Mutations in an antibody Fv modelled against a putative reductase

The starting design was an antibody Fv that sat across a putative reductase from Pseudomonadota, touching it with both heavy and light chains. All structures and binding outcomes here are computed predictions, and none comes from an assay. Residues are numbered sequentially along each chain, not by an antibody scheme.

Target, possibly one domain of the protein: MNIILYGINNCDSVKKARQWLAAQAIEHQFIDFKKQAPDENLIRQWLEQIELAQVLNKRSSTWRGLSIEEQAQAETTSGAIALMMQYPNLIKRPLLQHAGGIALGFDAALYTQLFCE

Starting Fv: VH: EVQLQESGPSLVKPSQTLSLTCSVTGDLVILSYWSWIRKFPGNKLEYMGYIDSKGNTYYHPSLKSRISITRDTSKNQYYLQLNSVTTEDTATYYCARRPLRYWGQGTSVTVSS VL: DIVLTQSPATLSVTPGDSVSLSCRASQSVVDGLHWYQQKSHESPRLLIKYASELASGIPSRFSGSGSGTDFTLSINSVETEDFGMYFCQQSRSWLYTFGGGTKLEIK

Predicted structure:
Amino acid sequence: MNIILYGINNCDSVKKARQWLAAQAIEHQFIDFKKQAPDENLIRQWLEQIELAQVLNKRSSTWRGLSIEEQAQAETTSGAIALMMQYPNLIKRPLLQHAGGIALGFDAALYTQLFCE
Amino acid sequence: EVQLQESGPSLVKPSQTLSLTCSVTGDLVILSYWSWIRKFPGNKLEYMGYIDSKGNTYYHPSLKSRISITRDTSKNQYYLQLNSVTTEDTATYYCARRPLRYWGQGTSVTVSS
Amino acid sequence: DIVLTQSPATLSVTPGDSVSLSCRASQSVVDGLHWYQQKSHESPRLLIKYASELASGIPSRFSGSGSGTDFTLSINSVETEDFGMYFCQQSRSWLYTFGGGTKLEIK
Repeated sequence: MNIILYGINNCDSVKKARQWLAAQAIEHQFIDFKKQAPDENLIRQWLEQIELAQVLNKRSSTWRGLSIEEQAQAETTSGAIALMMQYPNLIKRPLLQHAGGIALGFDAALYTQLFCE
Repeated sequence: EVQLQESGPSLVKPSQTLSLTCSVTGDLVILSYWSWIRKFPGNKLEYMGYIDSKGNTYYHPSLKSRISITRDTSKNQYYLQLNSVTTEDTATYYCARRPLRYWGQGTSVTVSS
Repeated sequence: DIVLTQSPATLSVTPGDSVSLSCRASQSVVDGLHWYQQKSHESPRLLIKYASELASGIPSRFSGSGSGTDFTLSINSVETEDFGMYFCQQSRSWLYTFGGGTKLEIK
């Protein structure tokens, strides 16, 4: 089973997700956006399964720090993708790629349903 | 590969409740947003509503008093219930995942006395 | 509700012709406009997403353009398998709406 967890290593929710997976002995690949920024194809692949509004975190301090021009760029799908590539902190995390779909954020009850039934 | 399949009655009498099931394979119902859409005679499409991954529902205002969308994540299914149907509810009903790439094959429902 | 108006209602063409189908929105949907093909007794097939992005597996003879309120689906050199209904759909609002459709038929 290909389990991929995307995020930023020093983020509390990402740490909780990794610790939860390790405690259950669930093997997974972790991809740190600071070491390997997402490319356009990866983000478009996610957007086939989830909506842009779910993944683009407009509640983050990174979003609030963008200029008015940068925030306006996110009105289009291509502009929002470009922003997430440039500023991966805009991506809601962790992002779990599971065989049955994508889970955004860490939720222990949801993870239990995905991996433990 | 994500597949959706509608099931339920093809004939319903006026004033009764229309109940449909969408069975999903290749994707987990708990992880996505799931829609019901209908196509009337004359090829007009109406988005009826959806259920999100947290179980919250969003309904077309014209249907809000009569529609219920529910899910059973253990069976990997979600459901449409439309109360007090009339002949104007005669349509082909589709289940579909949001974004609308994957659709069921559609099920034809006739409301007739 | 955001109303989508498609024109023409019917378009009769010969294979090999190039055609354009119009979709007009009652208010701006920015790039949140998508195009579908539906053949008889089949479910809708996504062709174009976000005004101009070709969906996976769709032939390059299909293309989309426009933004805001005026959108066009173009088919370069129509093939026999292209005949059927074409719908636009907006996703600017959570309450998706669809155009009335354009029937593409053989002349």

Heavy CDR-H1 lay over a largely nonpolar patch formed by target G100 to A103, L110 and L114. Heavy CDR-H3 met target E48 to E51, while the light chain reached target R44, E48, E51 and E75 to T77. Each step mutated the template, meaning the best design so far, and was compared with it.

Step 1. Relative to the template, heavy R98K was predicted to strongly disfavor complex formation. This CDR-H3 arginine formed a salt bridge with target E51, and lysine formed one too, so the contacts did not explain the loss. Arginine's longer reach and broad guanidinium group may have mattered beyond the charge alone.

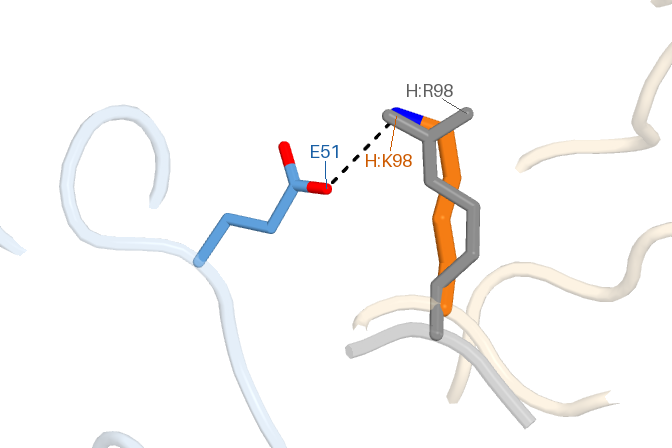
Heavy R98K beside target E51, with the old side chain gray, the new one orange and target residues blue. Each close-up shows one of several predicted models, with close polar atoms joined by dashes; some don't hold up in repeat predictions, and the text doesn't count them.

Step 2. The heavy L31E + R98H variant was predicted to bind far less tightly, and the model could not place it reliably. Heavy L31 in CDR-H1 had rested against target G101, I102, A103, L110 and L114, an unlikely home for a carboxylate. Histidine, short and mostly neutral, was probably also a poor partner for target E51. Either mutation could have been responsible.

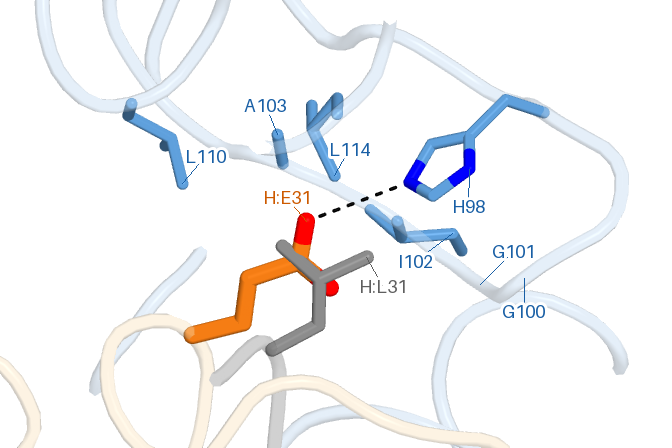
Heavy L31E with target H98, G100 to A103, L110 and L114.

Step 3. With heavy R97W + light S56K, predicted binding was much looser. Heavy R97 in CDR-H3 had hydrogen-bonded to the backbone of target E48 and touched Q49, whereas light S56 in CDR-L2 only grazed target E48. No dependable pose emerged. A rigid indole may have fitted badly at this polar helix end, though the lysine was not tested separately.

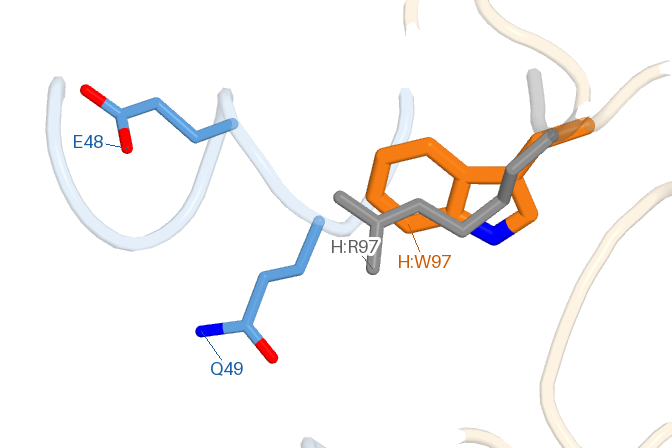
Heavy R97W with target E48 and Q49.

Step 4. Heavy L28R + light D31S appeared in the prediction to weigh heavily against complex formation, and the binding mode became uncertain. Heavy L28 in CDR-H1 had lain against target G100, backbone hydrogen-bonded to backbone. Light D31 in CDR-L1 had touched target T76 and bonded to the T77 backbone. Added charge beside the nonpolar patch, or serine's shorter reach, could have been the cause.

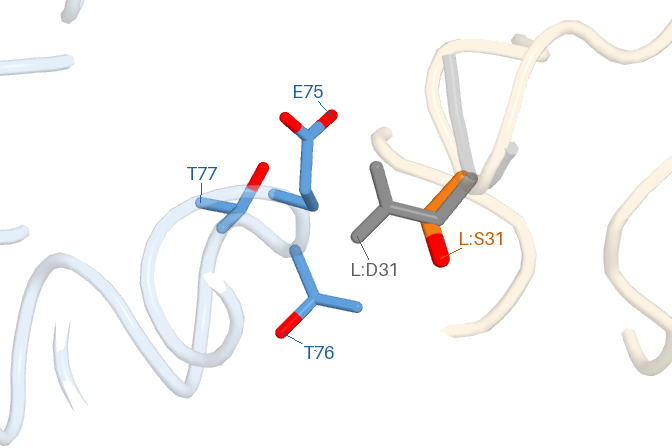
Light D31S laid onto the earlier design's pose, with target E75, T76 and T77.

Step 5. The heavy L28Y + light S56N variant had lower computed affinity than the template. The tyrosine gave up the target G100 contacts, hydrogen-bonded to target H98 and leaned against H98 and L114. Heavy T73 gained a hydrogen bond to target Q113, while light N56 made no lasting contact. The new interactions apparently did not repay what the two mutations cost.

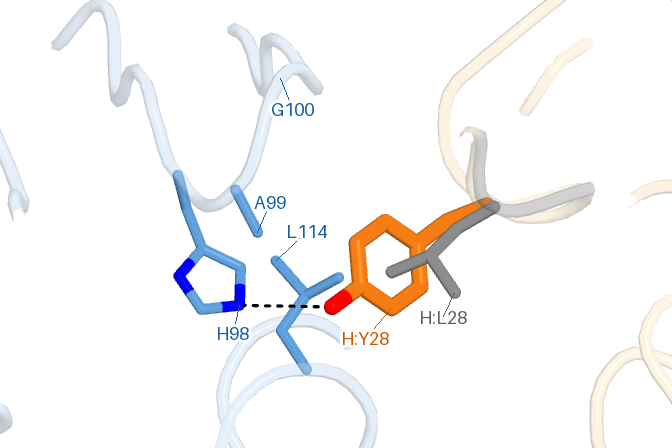
Heavy L28Y with target H98, A99, G100 and L114.

Step 6. For heavy P99W + light Y50H, the prediction was much weaker binding, with no settled pose. Heavy P99 in CDR-H3 had fitted against target I50 and E51, and light Y50 in CDR-L2 against target T77. Tryptophan may have crowded the site or removed a backbone constraint supplied by proline, while histidine offered a smaller, more polar ring.

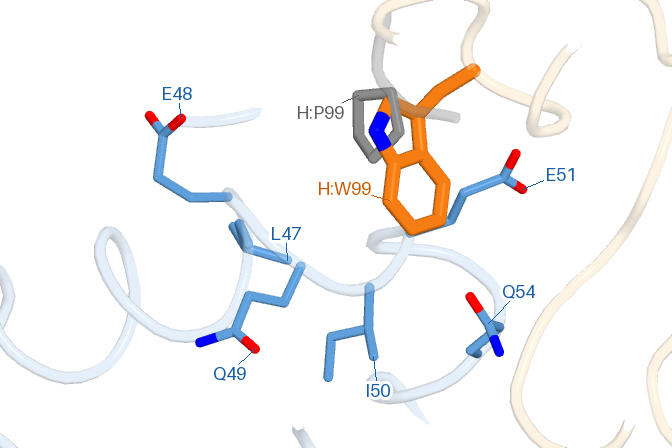
Heavy P99W with target L47 to E51 and Q54.

Step 7. Against the template, heavy R98M + light S56R was predicted to make the complex much less favorable. The variant could not be docked with confidence. Methionine kept a long side chain but could not form the salt bridge with target E51. That plausibly hurt, and a positive charge at light 56, near target E48, did not rescue the pair.

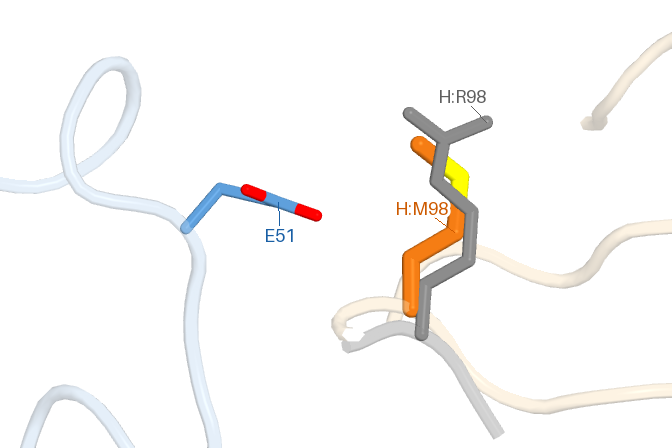
Heavy R98M with target E51.

Step 8. The heavy R97T + light R92A variant was expected to bind far less tightly, and its placement was unresolved. It removed two arginines facing an acidic surface: heavy R97 had bonded to the target E48 backbone, and light R92 in CDR-L3 had paired with target E75. The short, neutral replacements probably could not maintain those contacts, but their separate costs remained unknown.

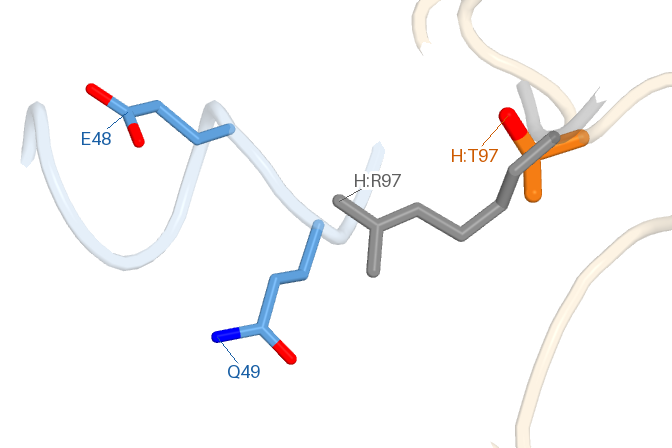
Heavy R97T with target E48 and Q49.

Step 9. With heavy I30Y + light E53D, modelled binding was looser. In CDR-H1, heavy I30 had touched target L110 and Q113, but tyrosine met target D107 and hydrogen-bonded to it. The pose shifted: heavy L28 left target G100 for A109 and L110, and heavy L31 lost target G101 while gaining a backbone hydrogen bond with Q54. Light D53 in CDR-L2 kept the salt bridge to target R44, so displacement of CDR-H1 seemed the likelier problem.

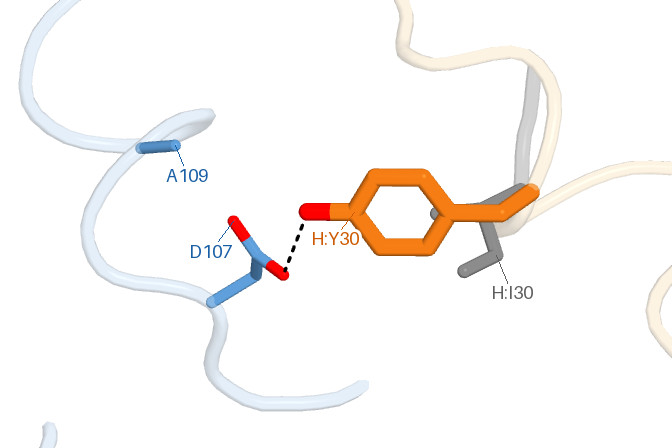
Heavy I30Y with target D107 and A109, the old binder laid onto the new pose.

Step 10. Light E53W was predicted to disfavor complex formation. Tryptophan spread across target R44, L47, T77 and I81 but gave up the salt bridge to R44. Heavy L28 also lost its hold on target G100, and heavy R97 its bond to the target E48 backbone. Wider local contact apparently did not make up for the charge pair and these distant losses.

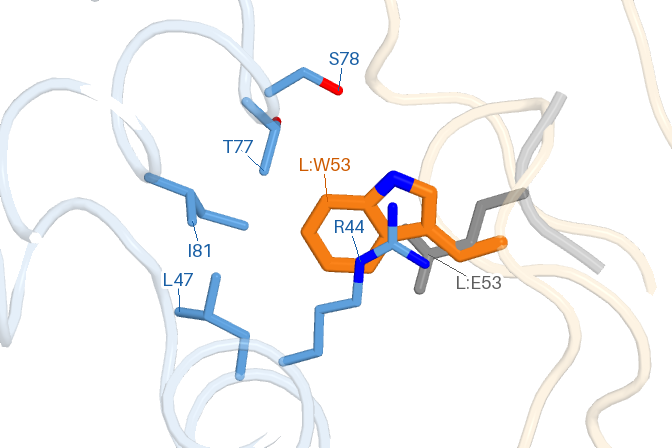
Light E53W with target R44, L47, T77, S78 and I81.

Step 11. The light D31Y + E53K variant had far lower predicted affinity and no trustworthy pose. Lysine put a positive charge where glutamate had paired with target R44, probably turning attraction into repulsion. Tyrosine replaced the small carboxylate beside target T76 and T77 with a ring that may not have fitted.

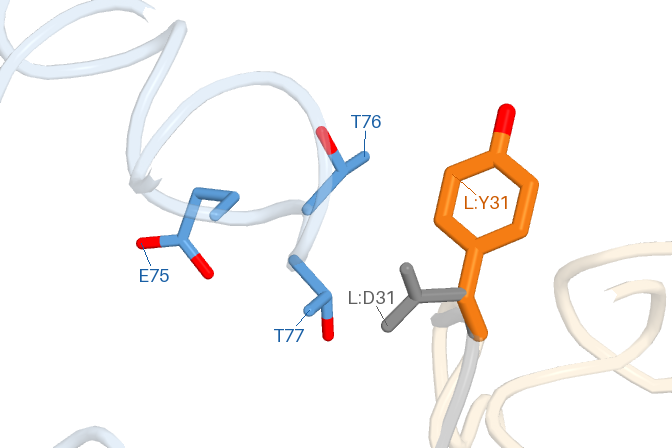
Light D31Y laid onto the earlier design's pose, with target E75, T76 and T77.

Step 12. For heavy L31Y + Y33F, computed binding was much looser, and the Fv found no clear position. Tyrosine may have been too large or too flat for the patch that heavy L31 had covered around target A103 and L114. Phenylalanine removed the hydroxyl from heavy Y33, the CDR-H1 residue lying against target Q54. The two effects could not be separated.

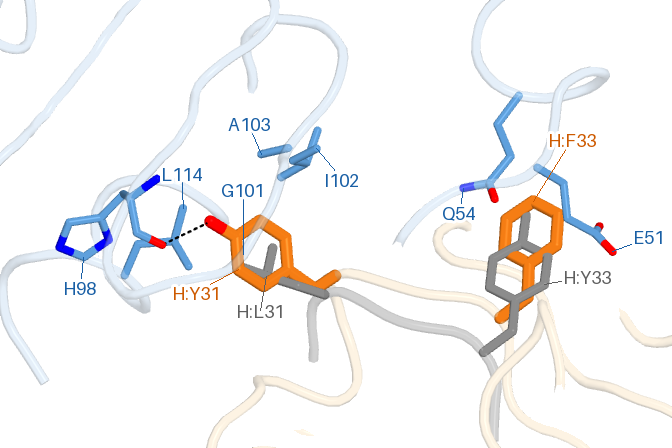
Heavy L31Y + Y33F with target E51, Q54, H98, G101 to A103 and L114.

Step 13. Heavy Y33L was predicted to work strongly against complex formation. Leucine still touched target Q54, and the only loss elsewhere was the packing of heavy L28 against target G100. That small change hardly accounted for so large a drop. The tyrosine, perhaps including its hydroxyl, may have helped hold the surrounding loops in shape.

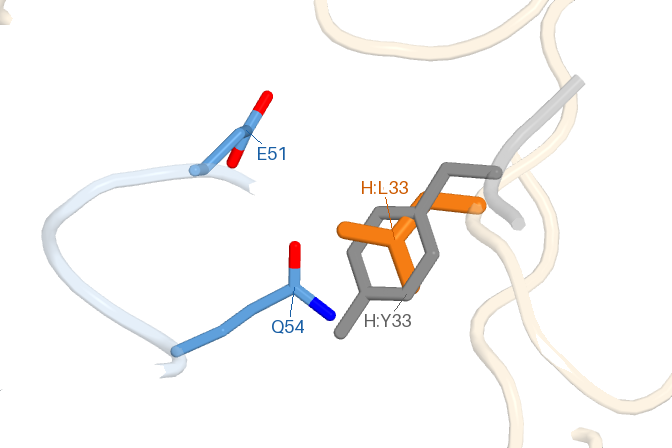
Heavy Y33L with target E51 and Q54.

Step 14. The heavy L28W variant was predicted to bind more tightly, and became the template. In place of leucine's contacts with target G100, tryptophan hydrogen-bonded to the backbone of target H98 and A99 and lay against both residues and L114. Heavy D27 gained a hydrogen bond to target Q49 and heavy T73 one to Q113, although heavy R97 lost its bond to the target E48 backbone. The broad indole probably covered this edge of the patch better than leucine, or the tyrosine of step 5.

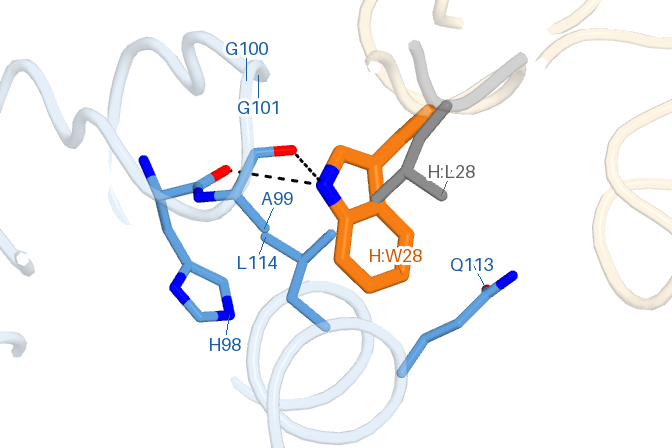
Heavy L28W with target H98 to G101, Q113 and L114.

Step 15. With heavy W28S, predicted binding was far looser than for the new template. Serine restored the backbone hydrogen bond with target G100 but lost the contacts with H98, A99 and L114. Heavy D27 let go of target Q49, while heavy R98 gained packing against target E51. The backbone bond alone thus seemed a poor substitute for a large side chain.

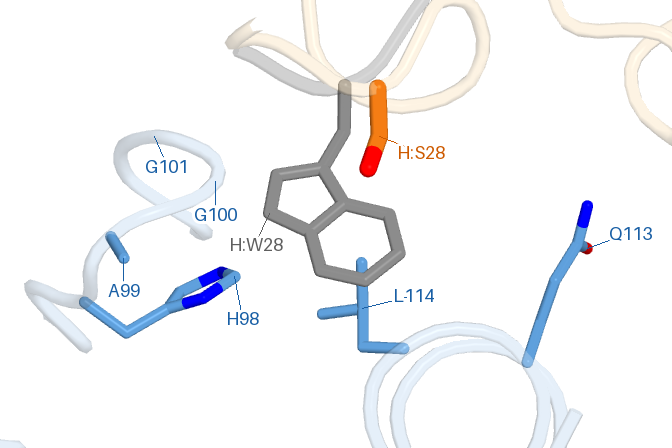
Heavy W28S with target H98 to G101, Q113 and L114.

Step 16. Relative to the template, heavy D27E + light Y50F was computed to disfavor the complex. The longer acid in CDR-H1 lost the hydrogen bond to target Q49 and only brushed Q49, G100 and G101. Light F50 still touched target T77. Heavy W28 traded its bonds to target H98 and A99 for a backbone bond with G100, which heavy W28 and L31 now both touched. The lost bond at heavy 27 was a plausible cause, though the missing tyrosine hydroxyl could have contributed.

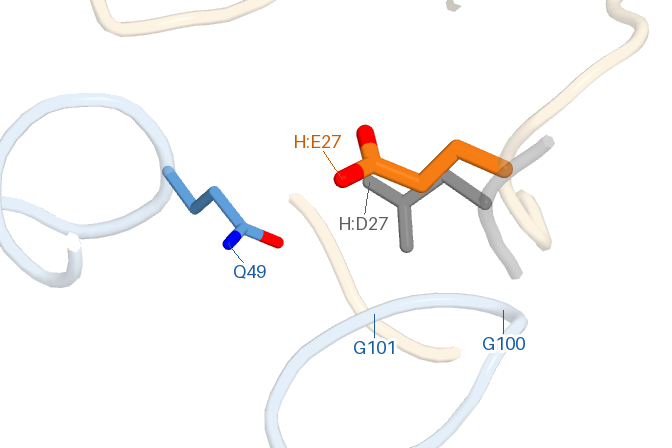
Heavy D27E with target Q49, G100 and G101.

Step 17. The heavy D27N + light Y96F variant was predicted to bind more tightly, and was carried forward. Asparagine hydrogen-bonded to the backbone of target G100 instead of to Q49. Light F96 in CDR-L3 lost tyrosine's hydrogen bond to target E51 and kept only marginal contact. Heavy W28 and L31 settled against target G100 as in step 16, so that rearrangement alone did not explain the gain. A neutral amide, able to donate a hydrogen bond, may have suited this loop better than an acid, but neither mutation was tested alone.

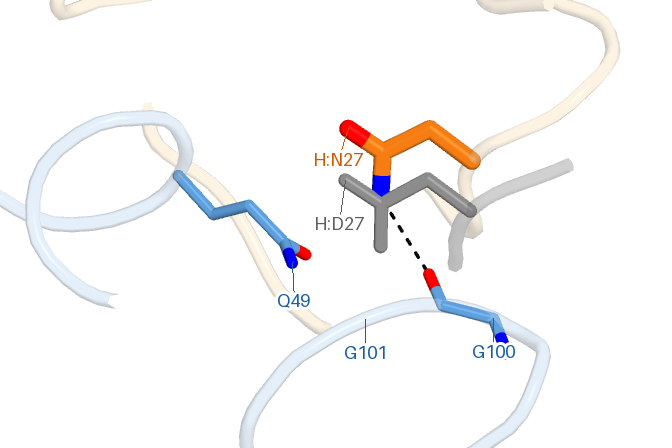
Heavy D27N with target Q49, G100 and G101.

The best design overall came from step 17 and carried heavy D27N + L28W and light Y96F. Its interface was modelled with confidence, and it was predicted to bind far better than the start.

Final Fv: VH: EVQLQESGPSLVKPSQTLSLTCSVTGNWVILSYWSWIRKFPGNKLEYMGYIDSKGNTYYHPSLKSRISITRDTSKNQYYLQLNSVTTEDTATYYCARRPLRYWGQGTSVTVSS VL: DIVLTQSPATLSVTPGDSVSLSCRASQSVVDGLHWYQQKSHESPRLLIKYASELASGIPSRFSGSGSGTDFTLSINSVETEDFGMYFCQQSRSWLFTFGGGTKLEIK

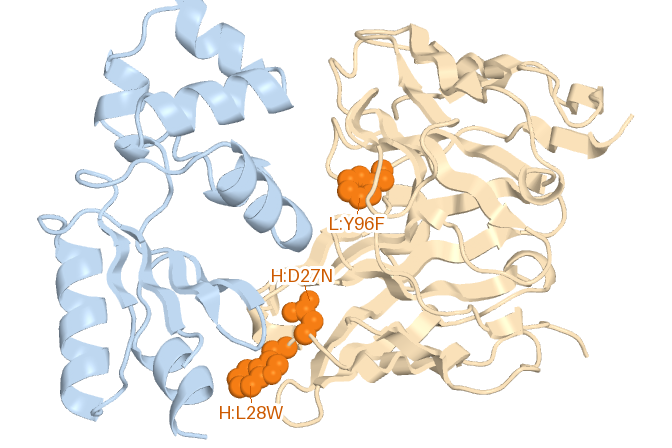
The whole final complex, with the target pale blue, the binder pale orange and side chains that differ from the start as orange spheres.

At the nonpolar patch, the predictions favored tryptophan at heavy 28, covering target H98, G100 and L114, with aliphatic heavy I30 and L31 beside it. They favored tyrosine over leucine at heavy 33, against target Q54. Asparagine at heavy 27 and phenylalanine at light 96 were supported only as a pair.

On the polar side, the favored design matched the target's charges. Heavy R98 paired with target E51, heavy R101 and light K49 with target E48, light R92 with target E75, and light E53 with target R44, despite lying near the like charge of E48. Heavy R97 and light D31 bonded to the target backbone at E48 and T77, while heavy P99 and light Y50 supplied close packing.

The clearest things to avoid, each shown by a single mutation, were serine at heavy 28, leucine at heavy 33, lysine at heavy 98 and tryptophan at light 53. Paired mutations argued more tentatively against charge on the nonpolar patch, removal of interface arginines, and larger rings at heavy 30, 31, 97 and 99 or light 31.